# Minibinder design review: a cupin domain-containing protein

This site on a cupin domain-containing protein asks a binder to cover small nonpolar patches while satisfying the polar groups around them. The target's Y16, M17, P44 and P49 lie among exposed backbone and charges of both signs, and most of the surface is built from loops. Every effect on binding described here, like every structure, is computed rather than measured.

Target sequence: MKHVVVKSAQAQPREYMGVRFELLATGSRSMVTKMLFETKNKVPVHRHPNEQSSYVISGRYQLKVDGQTYELAAGDSYSVQADTDHAIDVSEAGQTIDVFAPPREDFR

Starting binder, 94 residues: VDEELKRAFRRLRDAHFPGVRRAIDEGSPEEGARALAEVAERFADAAIARLGPEGQYAKYFASIPNQARKALSRRQLRSILHNLEAIVEEYLAQ

Computed backbone of the complex, before any changes:
């Protein structure tokens, strides 16, 4: 199949480090997920060989990377290079779209 | 912070991380994945026993065995081991 469409009812539920997410469309070079953050959630310092580009749909977060903390709110976006330590704190529950390149095989 | 859990984590780290690293660096990807998943399960079990299955660190560690089993390469396994190490050191620093 050359093209992939994932309707919202077909989104696959997953969980990563206590954070629920939905696995969405996955192509040959990228993967789309929707993170479902609660205020109790925290993504600890971690890294992966995938570049991560993220867009904030709703909520408020603190991205920690390279010794800096960035406040994030609806409409903000960021990109973290492959193999770079980063962490996420949640101050207001909400959702983000996370795109990984290449696809994260551990999320399949 | 649970001091008995800290002591358990130090014992698990010291007993197992060198061997997992060797398995990843010197073994097949399948051997590295198995070794990493097994050690991550021991951390998850210890965290669950002391903090409960809904504890934040219990959830951190519980995510790792499946990630290790799904890894396709040594590079992915090294990243997952790095993350396990970082989570352990974050807890120990508290």
């Amino acid at each position: 199949m050359k093209h992939v469409v994932v309707k919202s009812a077909q989104a696959q539920p997953r969980e990563y480090m206590g954070v629920r997410f939905e696995l969405l469309a996955t192509g040959s070079r990228s993967m789309v997920t929707k993170m479902l953050f609660e205020t109790k959630n925290k993504v600890p310092v971690h890294r992966h060989p995938n570049e991560q580009s993220s867009y904030v749909i709703s909520g408020r977060y603190q991205l920690k990377v390279d010794g800096q903390t960035y406040e994030l709110a609806a409409g903000d976006s960021y990109s973290v290079q492959a193999d770079t330590d980063h962490a996420i704190d949640v101050s207001e529950a909400g959702q983000t779209i996370d795109v990984f390149a290449p696809p994260r095989e551990d999320f399949r | 912070v649970d001091e008995e859990l800290k002591r358990a984590f130090r014992r698990l780290r010291d007993a197992h991380f060198p061997g997992v690293r060797r398995a990843i660096d010197e073994g097949s990807p399948e051997e590295g994945a198995r070794a990493l998943a097994e050690v991550a399960e021991r951390f998850a079990d210890a965290a669950i026993a002391r903090l409960g299955p809904e504890g934040q660190y219990a959830k951190y560690f519980a995510s790792i065995p499946n990630q290790a089993r799904k890894a396709l390469s040594r590079r992915q396994l090294r990243s997952i081991l790095h993350n396990l190490e970082a989570i352990v050191e974050e807890y120990l620093a508290q």

The binder meets the target mainly through helices 3 and 4 and the loop between them. Each round mutates the running best, initially the starting binder, and is compared with it.

## Round 1: L72Q/A86I/I87K

The binder's loop residue L72 rests against target E105. On helix 4, A86 grazes target V45, and I87 covers target M17 and P44. The predicted effect is strongly negative. Q72 keeps its contact and I86 packs against V45, but K87 only brushes P44. Binder K59 loses its contacts, and Y60 its hydrogen bond. Placing a charge on a nonpolar patch is a plausible cause, though it is not isolated.

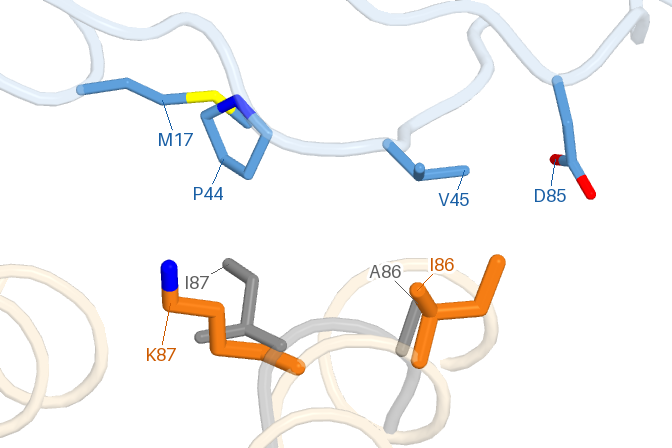
I87K and A86I near target M17, P44 and V45, with old side chains in gray, new ones in orange and target residues in blue. In every panel, a dashed line is a polar contact in that particular model; the text counts only contacts that most of the models share.

## Round 2: Q56L/S63M/I87Q

On helix 3, Q56 skims target K40 and K42, while S63 touches target M17 and hydrogen-bonds to its backbone. I87 covers target M17 and P44. Together the mutations have a negative predicted effect. L56 makes no lasting contact, M63 reaches target Y16 but forfeits the hydrogen bond, and Q87 trades M17 for a bond to target V45's backbone. A poorer fit around M17 may be responsible.

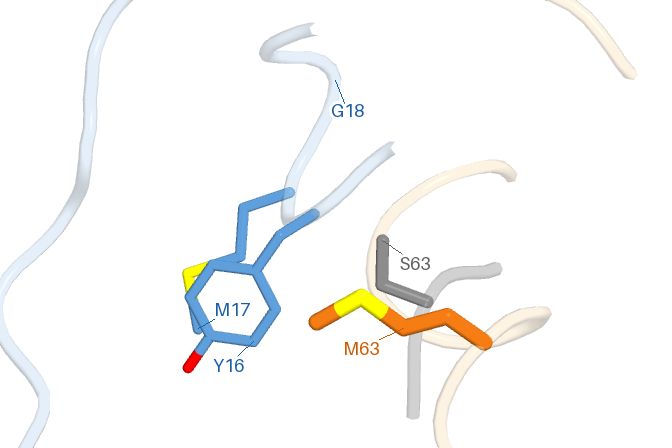
S63M beside target Y16, M17 and G18.

## Round 3: N83D

Binder N83, on helix 4, lies against target H46 and hydrogen-bonds to the backbone of target R47. The predicted effect is strongly negative, and the binder can no longer be placed with confidence. Aspartate has a similar shape but adds a charge and lacks the amide's hydrogen-bond donor, which the backbone probably needs.

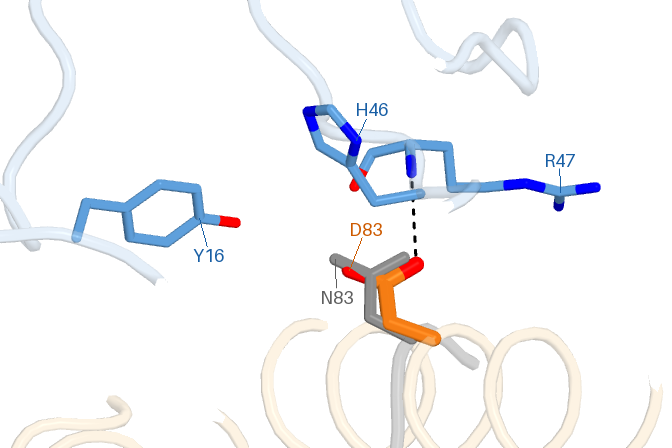
N83D with target Y16, H46 and R47.

## Round 4: Y60L

Y60, on helix 3, spans target M17 and P44 and hydrogen-bonds to the backbone of target K42. Leucine has a large negative predicted effect. It still touches M17 and P44, but the bond is gone, and binder S63 and I87 stop packing against M17. The tyrosine seems both to anchor this patch and to position its neighbors.

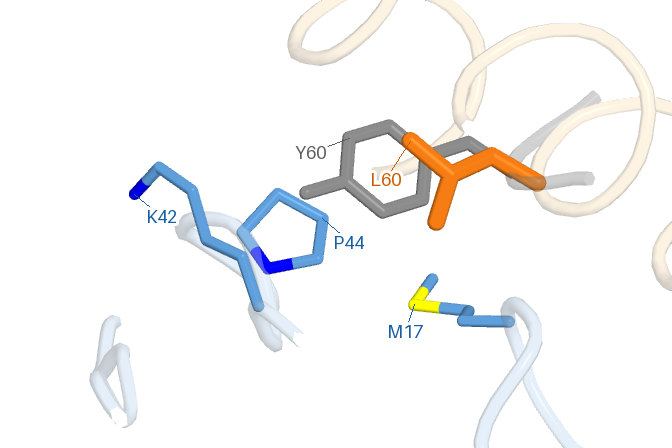
Y60L with target M17, K42 and P44.

## Round 5: Y60F/Q76R/N83Y

Binder Y60 and N83 both bond to target backbone, and Q76, on helix 4, lightly touches target P49 and E105. The predicted effect is sharply negative, with no reliable binding geometry. Losing the Y60 hydroxyl or the N83 amide could explain it, although neither can be separated from Q76R.

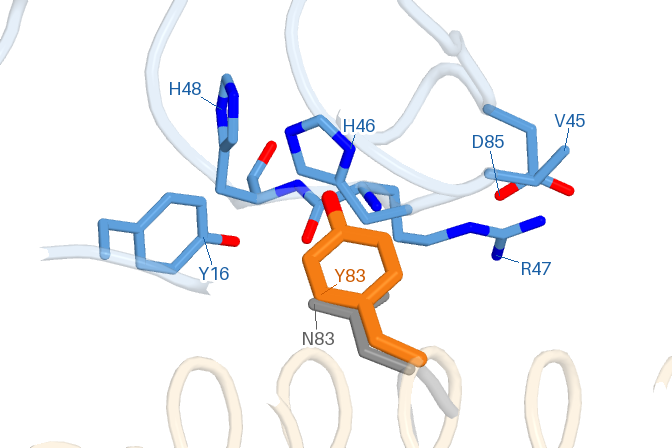
N83Y laid onto the earlier design's pose, near target V45, H46, R47 and H48.

## Round 6: Q56T/K59D/S79K

Q56 skims target K40 and K42. K59, also on helix 3, forms a salt bridge with target E15 and touches G18, while S79 on helix 4 grazes target R47, H48, P49 and D83. A strongly negative predicted effect follows, and placement is uncertain. Repulsion is a reasonable suspect, since D59 would face an acid and K79 an arginine.

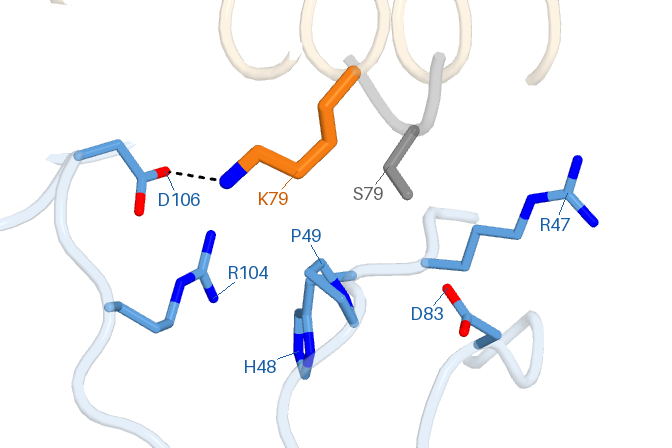
S79K among target R47, H48, P49 and D83.

## Round 7: Q67L

Q67, on helix 3, sits against target Y16 and D106. The mutation's predicted effect is strongly negative. Leucine retains both contacts, yet binder S63 loses its packing and hydrogen bond at target M17. A branched nonpolar side chain may fit poorly beside D106 and shift the helix.

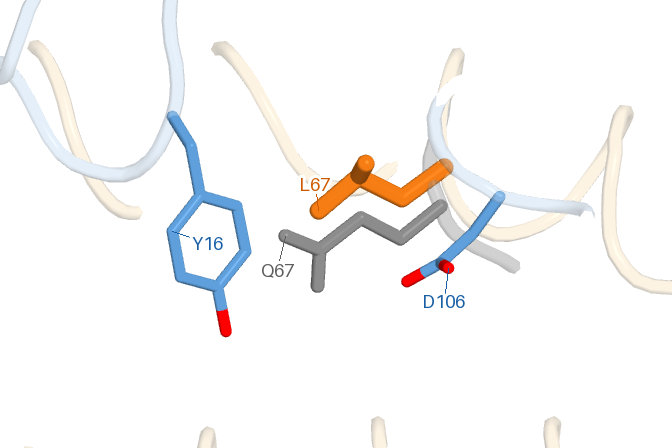
Q67L beside target Y16 and D106.

## Round 8: Y60Q/S63L/N83F

These binder residues hydrogen-bond to the backbone of target K42, M17 and R47, respectively. Replacing them has a large negative predicted effect and leaves no dependable pose. Disturbing several backbone anchors at once is the likely cause.

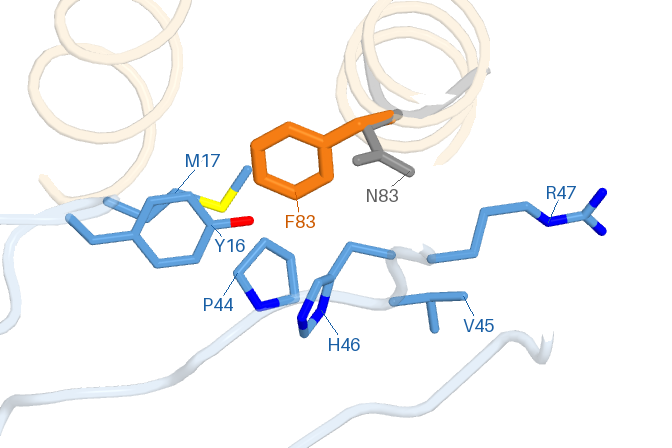
N83F laid onto the earlier design's pose, near target Y16, V45, H46 and R47.

## Round 9: R75M

R75, on helix 4, leans on target P49 and forms a salt bridge with target D83. The predicted effect is strongly negative, and the binder's position becomes uncertain. Methionine offers length without charge, which suggests that the salt bridge matters.

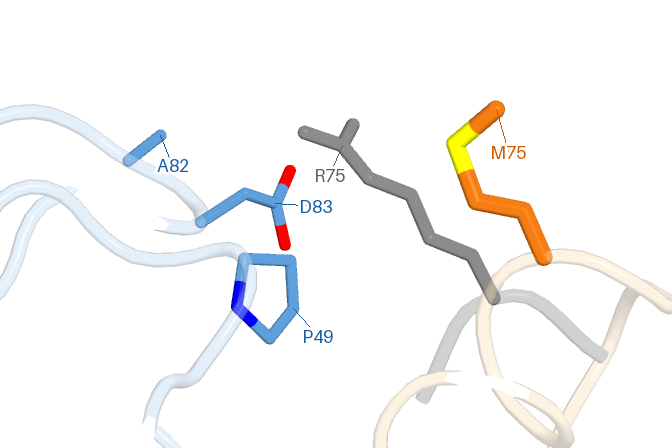
R75M with target P49, A82 and D83.

## Round 10: S79Y/H82K/I87V

Along helix 4, S79 grazes the target loop around H48, H82 packs against target R47 and hydrogen-bonds to it and D85, and I87 covers target M17 and P44. The predicted effect is heavily negative, with no trustworthy pose. Crowding by Y79, repulsion between K82 and R47, and reduced packing by V87 are all possible contributors.

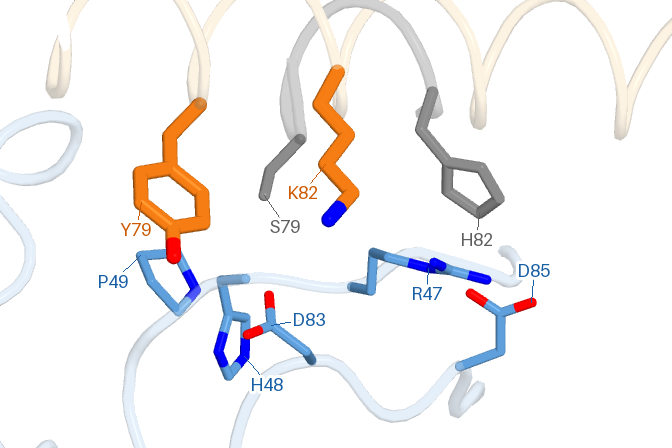
S79Y and H82K near target R47, H48, P49, D83 and D85.

## Round 11: Q56L

Q56 lies at the interface rim, just reaching target K40 and K42. The predicted effect is positive, and Q56L joins the running best. Leucine touches the same lysines just as lightly, so contacts do not explain the gain; it may stabilize helix 3. The loss in round 2 therefore probably involves S63M, I87Q or both.

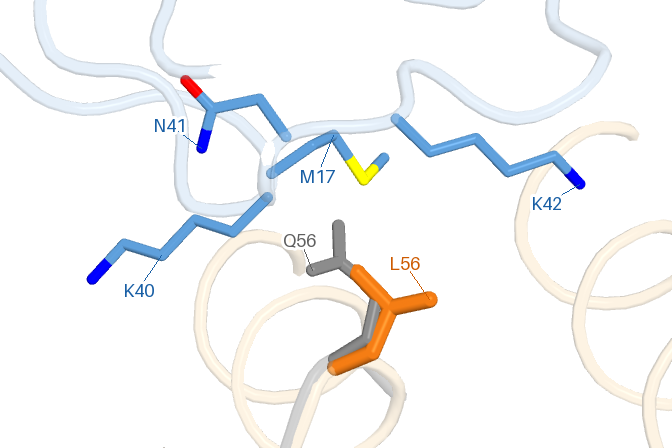
Q56L near target K40, N41 and K42.

## Round 12: K59R/K70L/E90Q

Binder K59 and E90 (helix 4) form salt bridges with target E15 and K42, respectively. K70, on helix 3, sits near target R14, touches D106 and bonds to the R108 backbone. The predicted effect is strongly negative, and no confident placement emerges. Altering several charged contacts together may unsettle the binder, but no single mutation can be blamed.

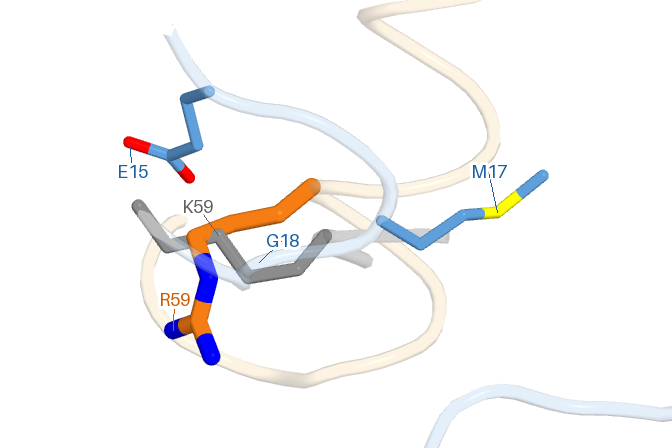
K59R laid onto the earlier design's pose, beside target E15, M17 and G18.

## Round 13: S79H

In the running best, S79 rests against target R47. Histidine brings a large negative predicted effect, despite adding contacts with target H48 and P49 and a hydrogen bond to target D83. Binder Y60 stops packing against target K42. The contacts do not readily explain so large a loss, but the ring may be too bulky here.

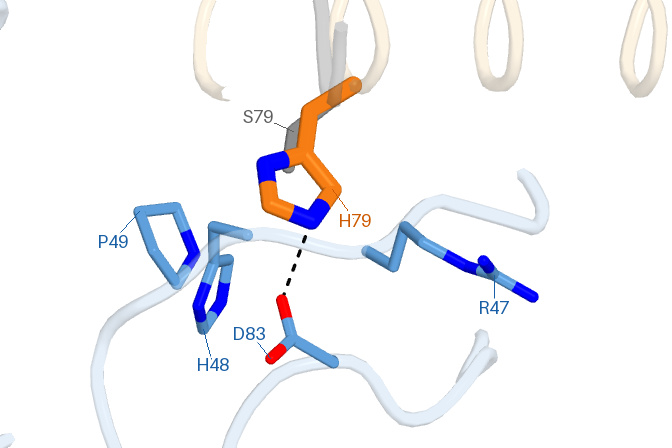
S79H among target R47, H48, P49 and D83.

## Round 14: L56D

L56 makes glancing contact with target K40 and K42. With aspartate, the predicted effect is negative. D56 engages neither lysine steadily, and the binder loses K59's salt bridge and Y60's hydrogen bond. Aspartate favors helices less than glutamine or leucine does, so a less stable helix 3 would fit.

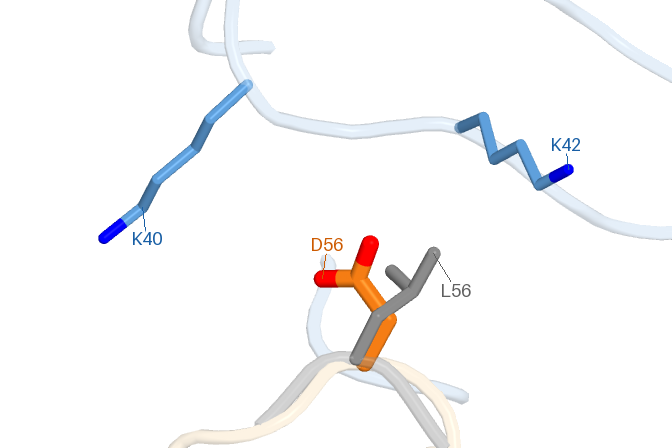
L56D near target K40 and K42.

## Round 15: Q76H

Q76 only brushes target P49 and E105. The predicted effect is about neutral, and the mutation is not kept. H76 packs against target P49 and D106, and binder Q67 gains a hydrogen bond to D106. The cost of burying polar groups may offset these additions.

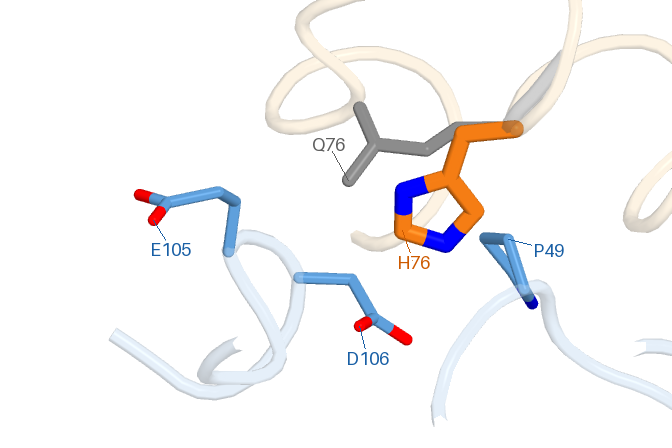
Q76H with target P49, E105 and D106.

## Round 16: K70R

K70 touches target D106 and bonds to target R108's backbone, close to the like charge of target R14. The prediction is essentially unchanged, so lysine stays. Arginine keeps the packing and the proximity to R14 but loses the bond, which therefore appears dispensable.

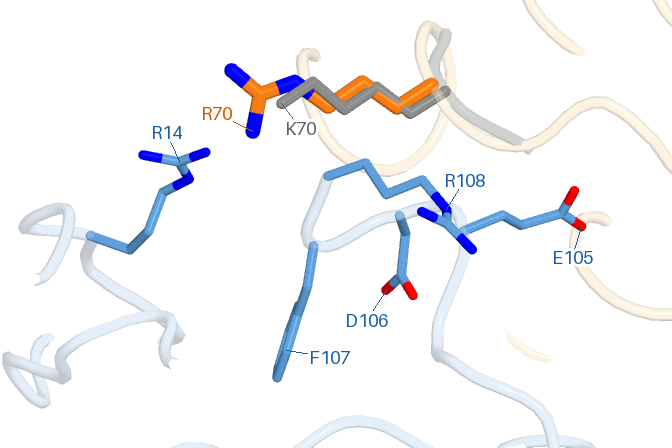
K70R near target R14, D106 and R108.

## Round 17: L72V

L72, in the binder's loop, lies against target E105. Valine has a roughly neutral predicted effect and is not carried forward. It preserves that contact, although binder Y60 loses its packing against target K42. A smaller nonpolar side chain seems sufficient here.

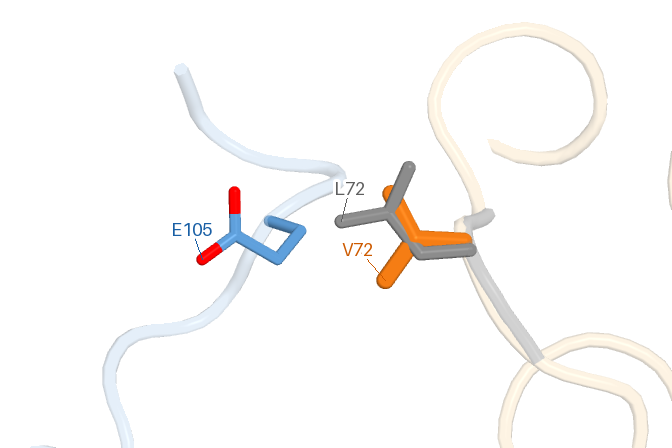
L72V beside target E105.

## Round 18: A40S/P65L/Q76F

A40 on helix 2 and P65 on helix 3 have no stable contact with the target, and Q76 brushes target P49 and E105. The predicted effect is positive, and all three mutations enter the running best.

S40 and L65 remain off the interface, while F76 packs against target P49, E105 and D106. Binder I64 now meets target M17, and the backbones of L72 and S73 hydrogen-bond to target E105. The binder gives up Y60's packing against K42, L72's against E105, and K70's bond to R108. The phenyl ring plausibly fills space over the proline, but replacing P65 may also regularize helix 3, and the contributions are not separated.

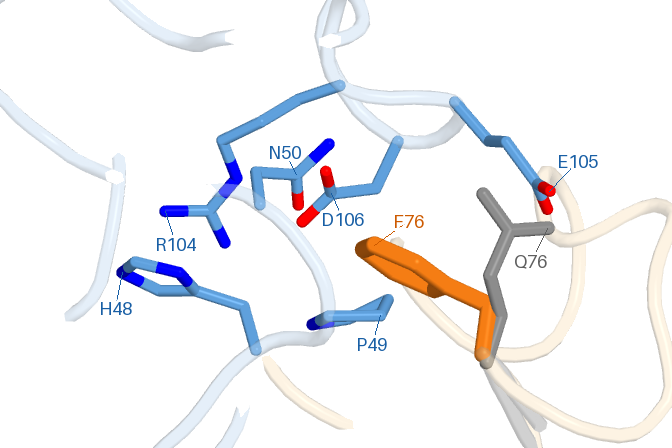
Q76F among target P49, N50, E105 and D106.

## The resulting design: A40S/Q56L/P65L/Q76F

The best design overall combines the mutations of rounds 11 and 18. Relative to the start, their predicted effect is strongly positive, and the interface is modelled with confidence.

Final sequence: VDEELKRAFRRLRDAHFPGVRRAIDEGSPEEGARALAEVSERFADAAIARLGPEGLYAKYFASILNQARKALSRRFLRSILHNLEAIVEEYLAQ

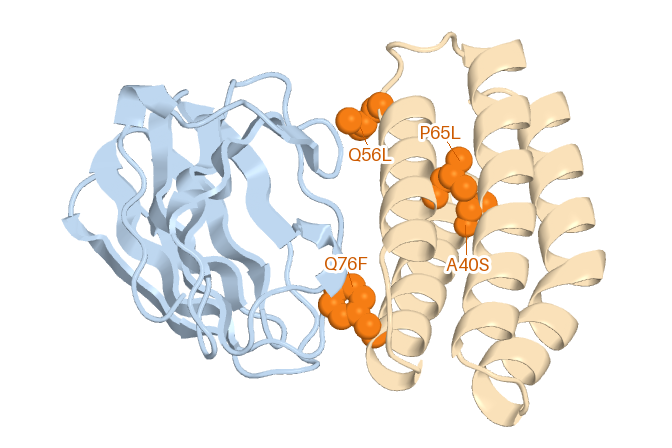
The final complex, with the target in pale blue, the binder in pale orange and side chains that differ from the start as orange spheres.

## What this target wants from a binder

The predictions favor side chains that pack closely while hydrogen-bonding to target backbone: tyrosine at binder position 60, asparagine at 83 and probably serine at 63. They also favor glutamine at 67, a positive charge at 75 facing target D83, and a small residue at 79. Nonpolar I87 over target M17 and P44, K59 opposite target E15, and H82 beside target R47 and D85 look worth keeping, although they, like S63, are changed only in combination.

Predicted gains come with leucine at 56 and with phenylalanine at 76 alongside A40S/P65L. Positions 70 and 72 tolerate conservative replacements. The predictions disfavor aspartate at 56 or 83, leucine at 60 or 67, bulk at 79 and loss of the charge at 75. Added contacts alone are a poor guide, so each mutation is best judged by whether the existing anchors survive as well.